User: The target is a helicase-associated domain-containing protein from Nakamurella alba, possibly just one domain of it: MEHGFRPDDQRWTSQLERLVQHVKVHGLPPSTSVGTSADERRLGYWLSTQRREERLGTLADDRRARLDEAVPTWRRHRPIWS

The starting nanobody is: QVQLVESGGGSVQAGGSLRLSCAASGQISSFNIMGWFRQAPGKEREGVAALRVADGYTYYADSVKGRFTVSLDNAKNTVYLQMNSLKPEDTALYYCAAKKPRWVGGRLISDEIYWGQGTQVTVSA

Computed backbone of the complex, before any changes:
């Protein structure tokens, strides 16, 4: 199924695309710091949720695969210079 | 080839100020992060300050917060480090650095990091 049947698949895909664009532009994961925009903070919380689901074993296999392909370092905080 | 050239280093007494400049030979819009490192003799190189080129959001080491300010002049392709209230422990060789992601086929391969040659800052008691 190209689009899937889960009710939030379109919203999830939109957030993945925003994550890719954010990393392309800034070279870092989105921050949850109050010093960044509200949009960036929401994206940061979304990413934290994906990481938590991976740790708990509840992240769907197809979503994990898409994250791995698009943003291979998504599981870890990236230091500013590495 | 991108080159980063630092200037503005020198000697100053504690409490003084210096402004470092880092001129880039290429367009800085191709970088996502620019900033400054320092290395004192016998110590590891440490990050001092950085900014995100796209929006100017800044990062500082705790030891320099409130004293140092990193800024960007897009028109001059130049990043600055304003250093106020200097202390002897700020004595170091200061390097400009710039980072951009390397993408191949939509995949992040690695970050490319470019370094300047360094400019010496010496703070006497």
């Amino acid at each position: 199924m190209e689009h899937g049947f889960r009710p939030d698949d379109q919203r999830w895909t939109s957030q993945l695309e925003r994550l890719v664009q954010h990393v392309k532009v800034h070279g870092l994961p989105p921050s949850t710091s109050v010093g960044t925009s509200a949009d960036e903070r929401r994206l940061g919380y979304w990413l934290s949720t994906q990481r938590r689901e991976e740790r708990l074993g509840t992240l769907a296999d197809d979503r994990r695969a898409r994250l791995d392909e698009a943003v291979p370092t998504w599981r870890r905080h990236r230091p500013i210079w590495s | 080839q991108v080159q980063l050239v630092e200037s503005g280093g020198g000697s100053v007494q504690a409490g003084g100020s210096l402004r470092l400049s880092c001129a880039a030979s290429g367009q800085i819009s191709s970088f996502n992060i620019m900033g400054w490192f320092r290395q004192a003799p016998g110590k590891e190189r440490e990050g001092v300050a950085a900014l995100r080129v796209a929006d100017g959001y800044t990062y500082y080491a705790d030891s320099v917060k409130g004293r140092f300010t990193v800024s960007l002049d897009n028109a001059k392709n130049t990043v600055y480090l304003q250093m106020n209230s200097l202390k002897p422990e700020d004595t170091a060789l200061y390097y400009c650095a710039a980072k951009k992601p390397r993408w191949v086929g939509g995949r992040l391969i690695s970050d490319e990091i470019y370094w300047g040659q360094g400019t010496q800052v010496t703070v006497s008691a």

Where do they meet?

Model: Numbering each chain sequentially, the binder covers the target's helix end and loop at V23 to L28, a patch around G35, T36 and E40, and the tail around I80 and W81. All structures and binding outcomes here are computed, not measured. Each design is compared with the template, the best design so far.

User: The binder's P101, in CDR3, has no steady contact. P101V: keep or toss?

Model: Keep; predicted binding improves, making this the template. V101 rests against the target's G27, and the binder's L108 gains a backbone hydrogen bond with the target's A70. Removing proline's constraint may let the loop settle.

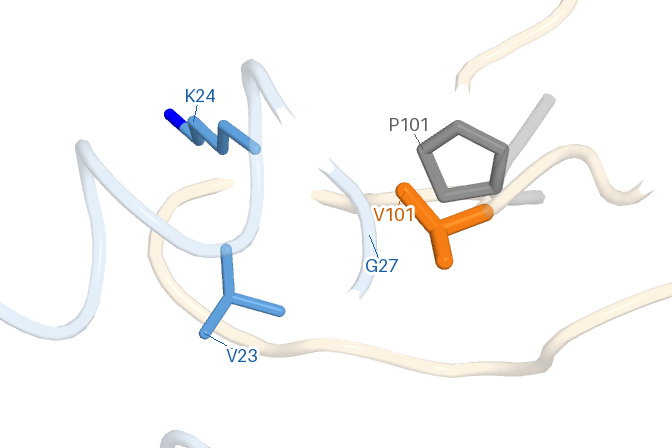
P101V near the target's V23, K24 and G27, with the old side chain gray, the new one orange and target residues blue. These views use one predicted model apiece and draw its polar contacts as dashes; the text follows the consensus of the predictions, so the two can differ.

User: R52, in CDR2, lies against the target's H26 and forms a salt bridge with its E40. Does R52N hurt or help?

Model: It hurts predicted binding. N52 hydrogen-bonds to the target's H26 backbone, but the pose shifts and the binder's N32 loses its backbone hydrogen bonds. Short, neutral asparagine probably cannot replace the salt bridge.

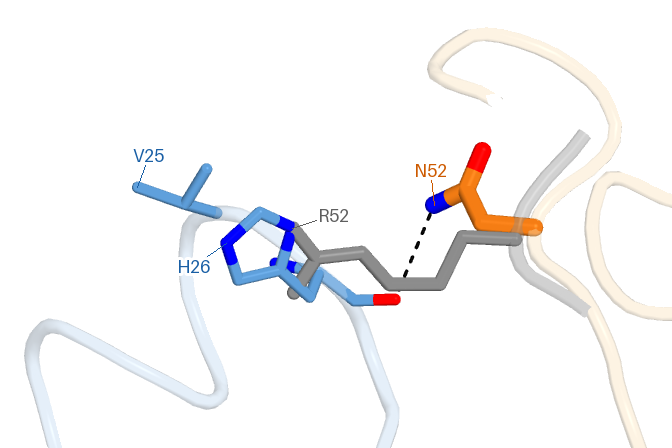
R52N near the target's V25 and H26, with the old binder laid onto the new pose.

User: R52 has those same contacts, while D111, in CDR3, has no steady partner in this template. Could R52G+D111N give a tighter hold?

Model: No, a far looser predicted hold, with no reliable placement of the binder. Losing arginine is a plausible cause, though the replacements cannot be separated.

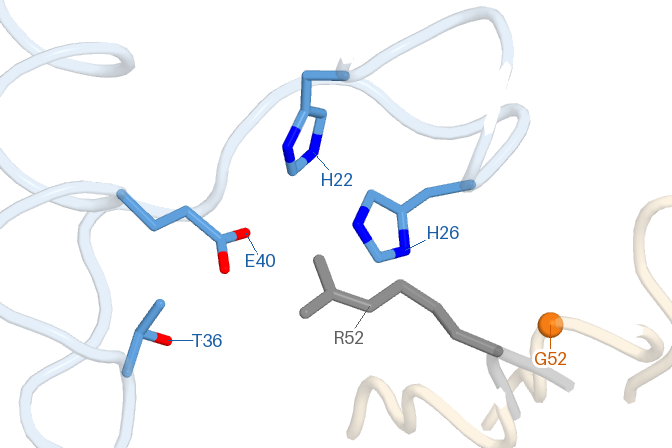
R52G near the target's H22, H26, T36 and E40.

User: Y57, in CDR2, hydrogen-bonds to the target's S33 and covers its G35 and T36. How does Y57F compare?

Model: It closely matches the template in predicted affinity and is not adopted. F57 loses the hydrogen bond but covers the same patch, suggesting the ring matters more than the hydroxyl.

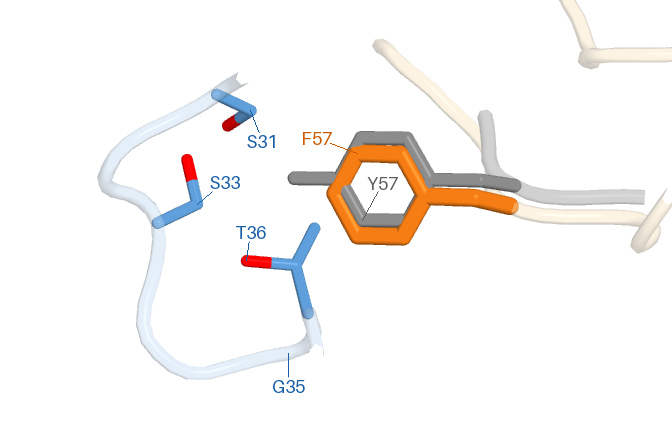
Y57F near the target's S31, S33, G35 and T36.

User: V101 rests against the target's G27. Is V101Y better, worse or equivalent?

Model: A worse binder, by prediction. Y101 keeps that contact and hydrogen-bonds to G27's backbone, but the binder's K99 loses its own bond there. The large ring may displace neighbours.

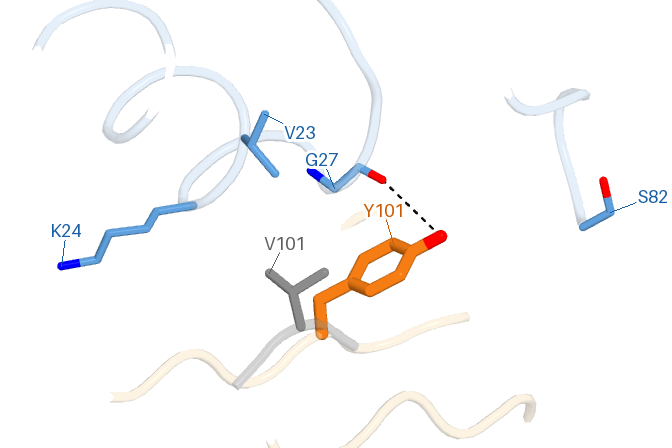
V101Y near the target's V23, K24, G27 and S82.

User: The binder's G35, in CDR1, grazes the target's W81. D55, in CDR2, touches the target's H26 near its like-charged E40. What is the effect of G35M+D55L?

Model: Unfavourable: modelled binding suffers. L55 keeps the H26 contact without the repulsion, while M35 only skims the target's I80 and W81. The binder's I33, Y57 and Y59 lose contacts, perhaps outweighing that relief. Neither replacement can be singled out.

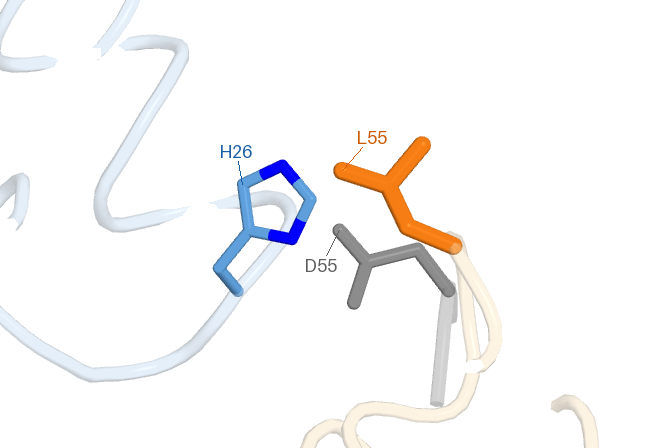
D55L beside the target's H26.

User: I113, in CDR3, leans on the target's W81. I113V: keep or toss?

Model: Either; predicted binding is about the same, and the template stays. The shorter valine hardly reaches W81, so this contact seems dispensable.

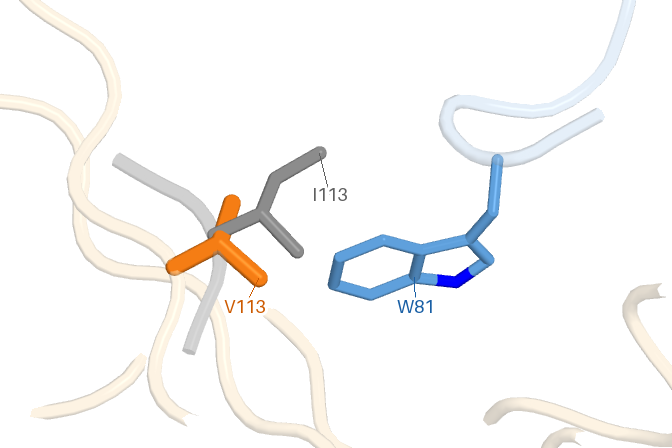
I113V beside the target's W81.

User: R52 meets the target's H26 and E40, and A54, also in CDR2, brushes its V25 and H26. Does R52K+A54N hurt or help?

Model: It hurts predicted binding greatly, leaving no trustworthy pose. Lysine keeps the charge but may lack the reach and flat guanidinium group needed here. N54 could also be responsible.

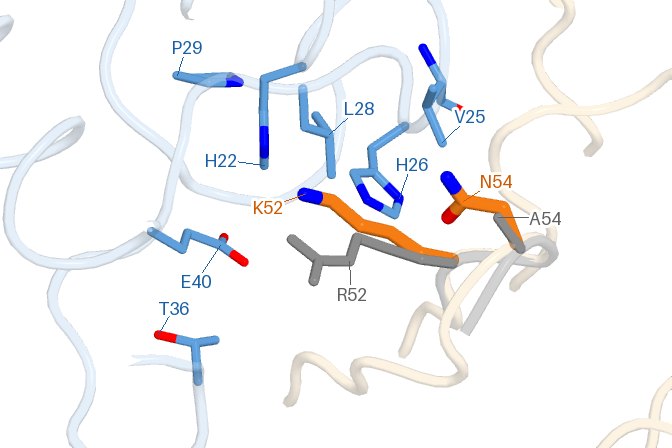
R52K+A54N laid onto the earlier design's pose, near the target's H22, V25, H26, L28, P29, T36 and E40.

User: Y59, in CDR2, contacts the target's L28 and I80, while D111 lacks a steady partner. Could Y59I+D111L tighten the hold?

Model: No, the computed hold is looser. I59 reaches only the target's I80, L111 just grazes its G27, and the binder's K99 and L108 lose backbone hydrogen bonds. Tyrosine may span this surface better, but either replacement could be responsible.

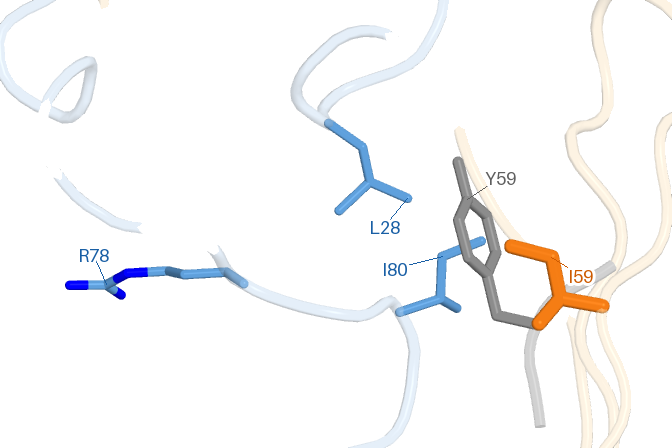
Y59I near the target's L28, R78 and I80.

User: The binder's G35 grazes the target's W81, and D111 remains unpartnered. How does G35L+D111E compare?

Model: It outperforms the template in predicted affinity and replaces it. L35 nestles against the target's I80 and W81, and E111 forms a salt bridge with its R76, plausibly through glutamate's extra reach. Either or both could explain the gain.

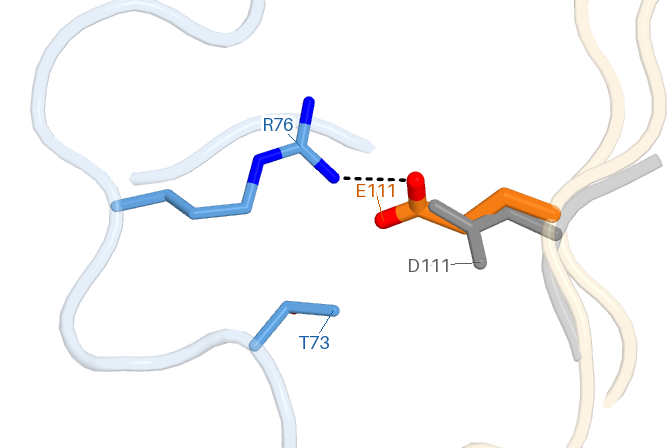
D111E near the target's T73 and R76.

User: N32, in CDR1, hydrogen-bonds to the backbone of the target's K24 and V25 and touches its H26 and G27. Is N32F better, worse or equivalent?

Model: A far worse predicted binder. F32 still touches H26 and G27, but the hydrogen bonds disappear, as does the one between the binder's L108 and the target's A70. Asparagine probably caps exposed backbone at the helix end, which phenylalanine cannot do.

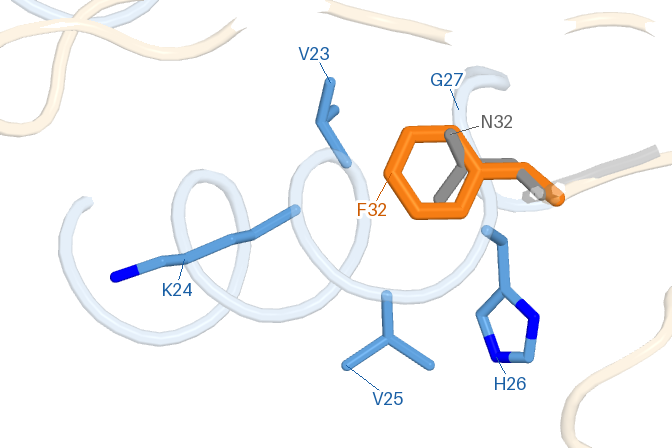
N32F near the target's V23, K24, V25, H26 and G27.

User: L35 contacts the target's I80 and W81, and W103, in CDR3, covers its V20, V23 and K24. What is the effect of L35G+W103V?

Model: Favourable: predicted binding improves, and this becomes the template. V103 touches only K24, and the restored glycine scarcely meets W81. However, the binder's I33 and A97 regain W81, and K99 regains its hydrogen bond to the target's G27. Less bulk may allow better seating, though neither replacement is isolated.

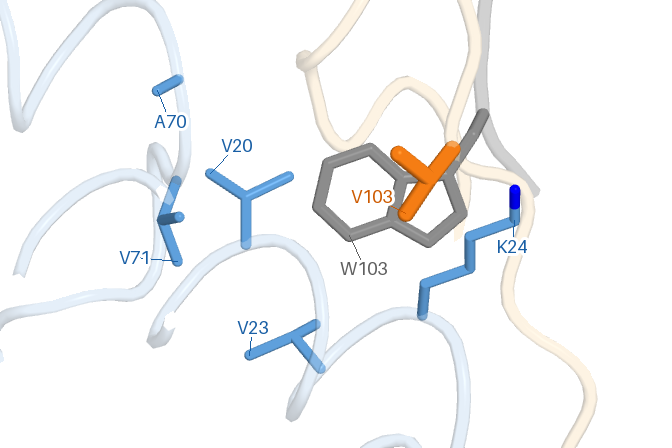
W103V near the target's V20, V23, K24, A70 and V71.

User: The binder's G35 brushes the target's W81, and Y57 covers the target's G35 and T36. G35K+Y57F: keep or toss?

Model: Either; modelled binding is about level, so the template stands. F57 covers the same patch. K35 touches the target's I80 and hydrogen-bonds to its backbone, but the binder's I33 and A97 lose W81, apparently an even trade.

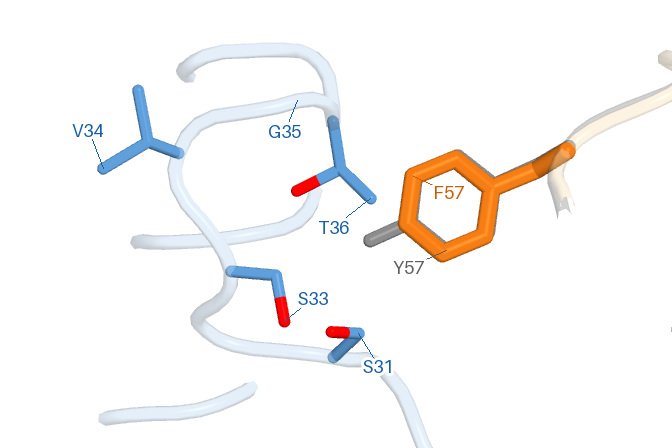
Y57F near the target's S31, S33, V34, G35 and T36.

User: A50, in CDR2, touches the target's W81. Does A50L hurt or help?

Model: Neither, by prediction, and alanine stays. L50 keeps W81 and also reaches the target's P79. The contacts do not explain why this brings no gain.

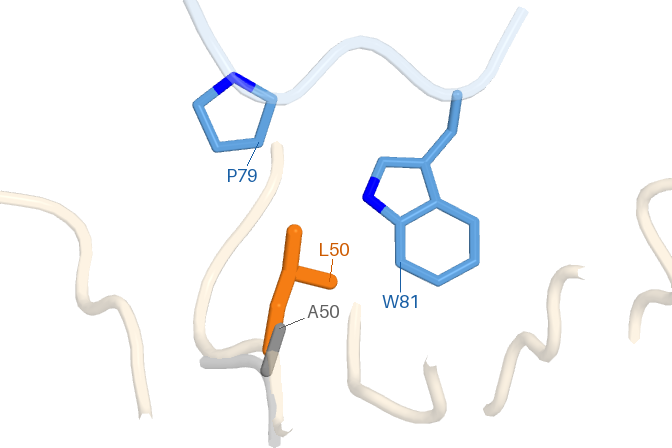
A50L beside the target's P79 and W81.

User: V101 rests against the target's G27, and E111 pairs with its R76. Could V101A+E111A tighten the hold?

Model: No, the expected hold is far looser. A101 only skims G27, A111 only skims the target's S82, and the binder's R107 and L108 lose contacts. Losing both the packing and the salt bridge probably loosens CDR3, in unknown shares.

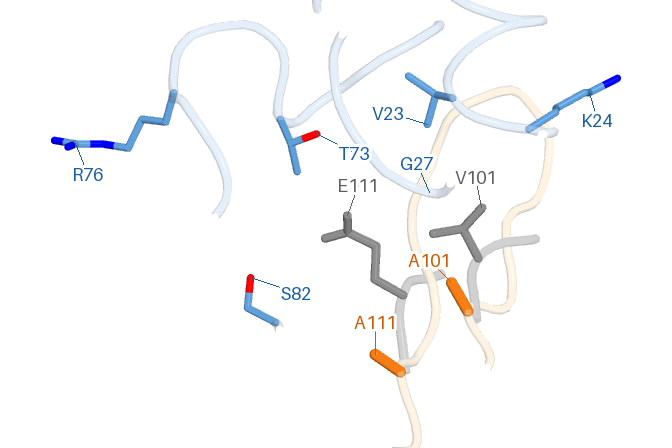
V101A+E111A near the target's V23, K24, G27, T73, R76 and S82.

User: G106, in CDR3, lightly touches the target's V20 and A70. How does G106V compare?

Model: It falls short of the template in predicted affinity. Valine adds no firm contact, and the binder's R107 loses the target's A70. The loop may need glycine's flexibility.

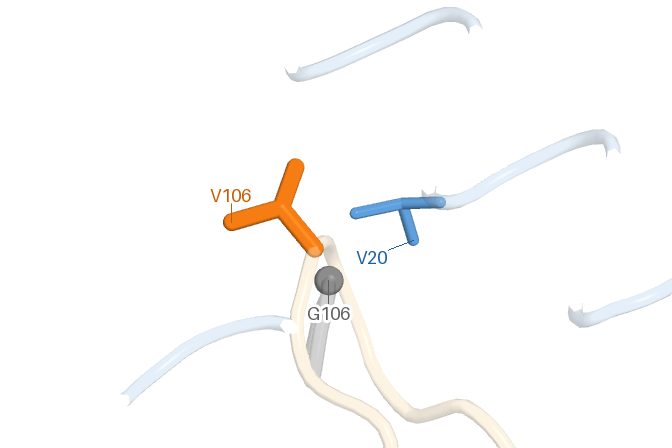
G106V near the target's V20.

User: Y57 covers the target's G35 and T36. Is Y57D better, worse or equivalent?

Model: A far worse predicted binder, with no dependable pose. Aspartate removes the ring that phenylalanine preserves, and its negative charge may be unwelcome near the target's E40.

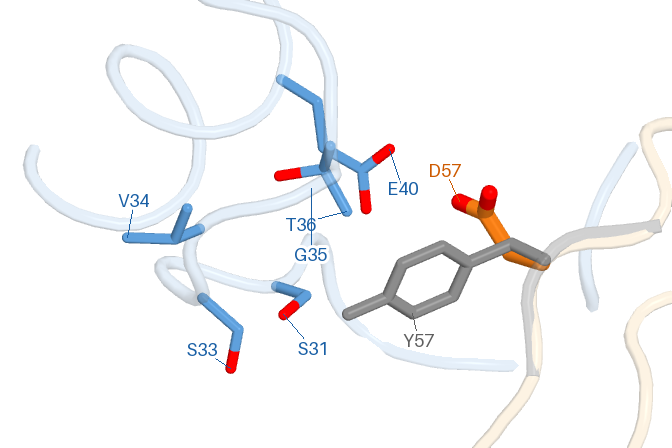
Y57D laid onto the earlier design's pose, near the target's S31, S33, V34, G35, T36 and E40.

User: Which design is best overall?

Model: P101V+W103V+D111E, with a confidently modelled interface and far better predicted binding than the start: QVQLVESGGGSVQAGGSLRLSCAASGQISSFNIMGWFRQAPGKEREGVAALRVADGYTYYADSVKGRFTVSLDNAKNTVYLQMNSLKPEDTALYYCAAKKVRVVGGRLISEEIYWGQGTQVTVSA

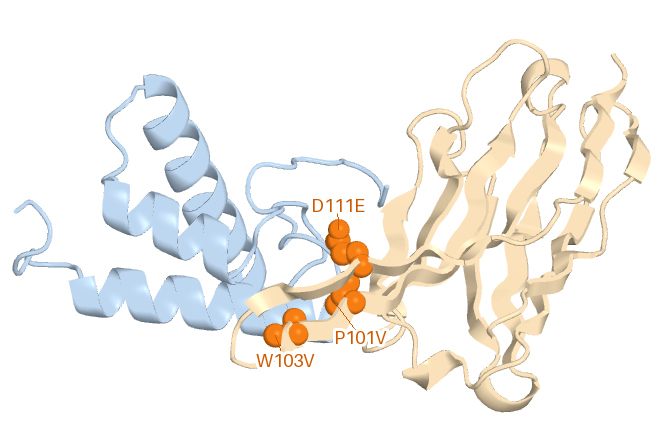
The final complex, with the target pale blue, the binder pale orange and side chains that differ from the start as orange spheres.

User: What does this target want from a binder?

Model: The predictions favor asparagine at binder position 32 to hydrogen-bond with the target's K24 and V25 backbone, arginine at 52 for its H26 and E40, and an aromatic ring at 57 over its G35 and T36. The binder's I33, F37, A50, A97 and K99 surround the target's W81, while Y59 meets its L28.

In CDR3, they favor compact valine at 101 against the target's G27, glycine at 106, and preserved backbone bonds from K99 to the target's G27 and L108 to its A70. Glutamate at 111, facing the target's R76, and valine at 103 also appear suitable, although each arrives with another replacement.

The predictions argue against replacing R52, putting a large ring at 32 or 101, or placing aspartate at 57. Extra bulk near the target's W81 brings no consistent benefit, and new contacts can come at the cost of existing ones.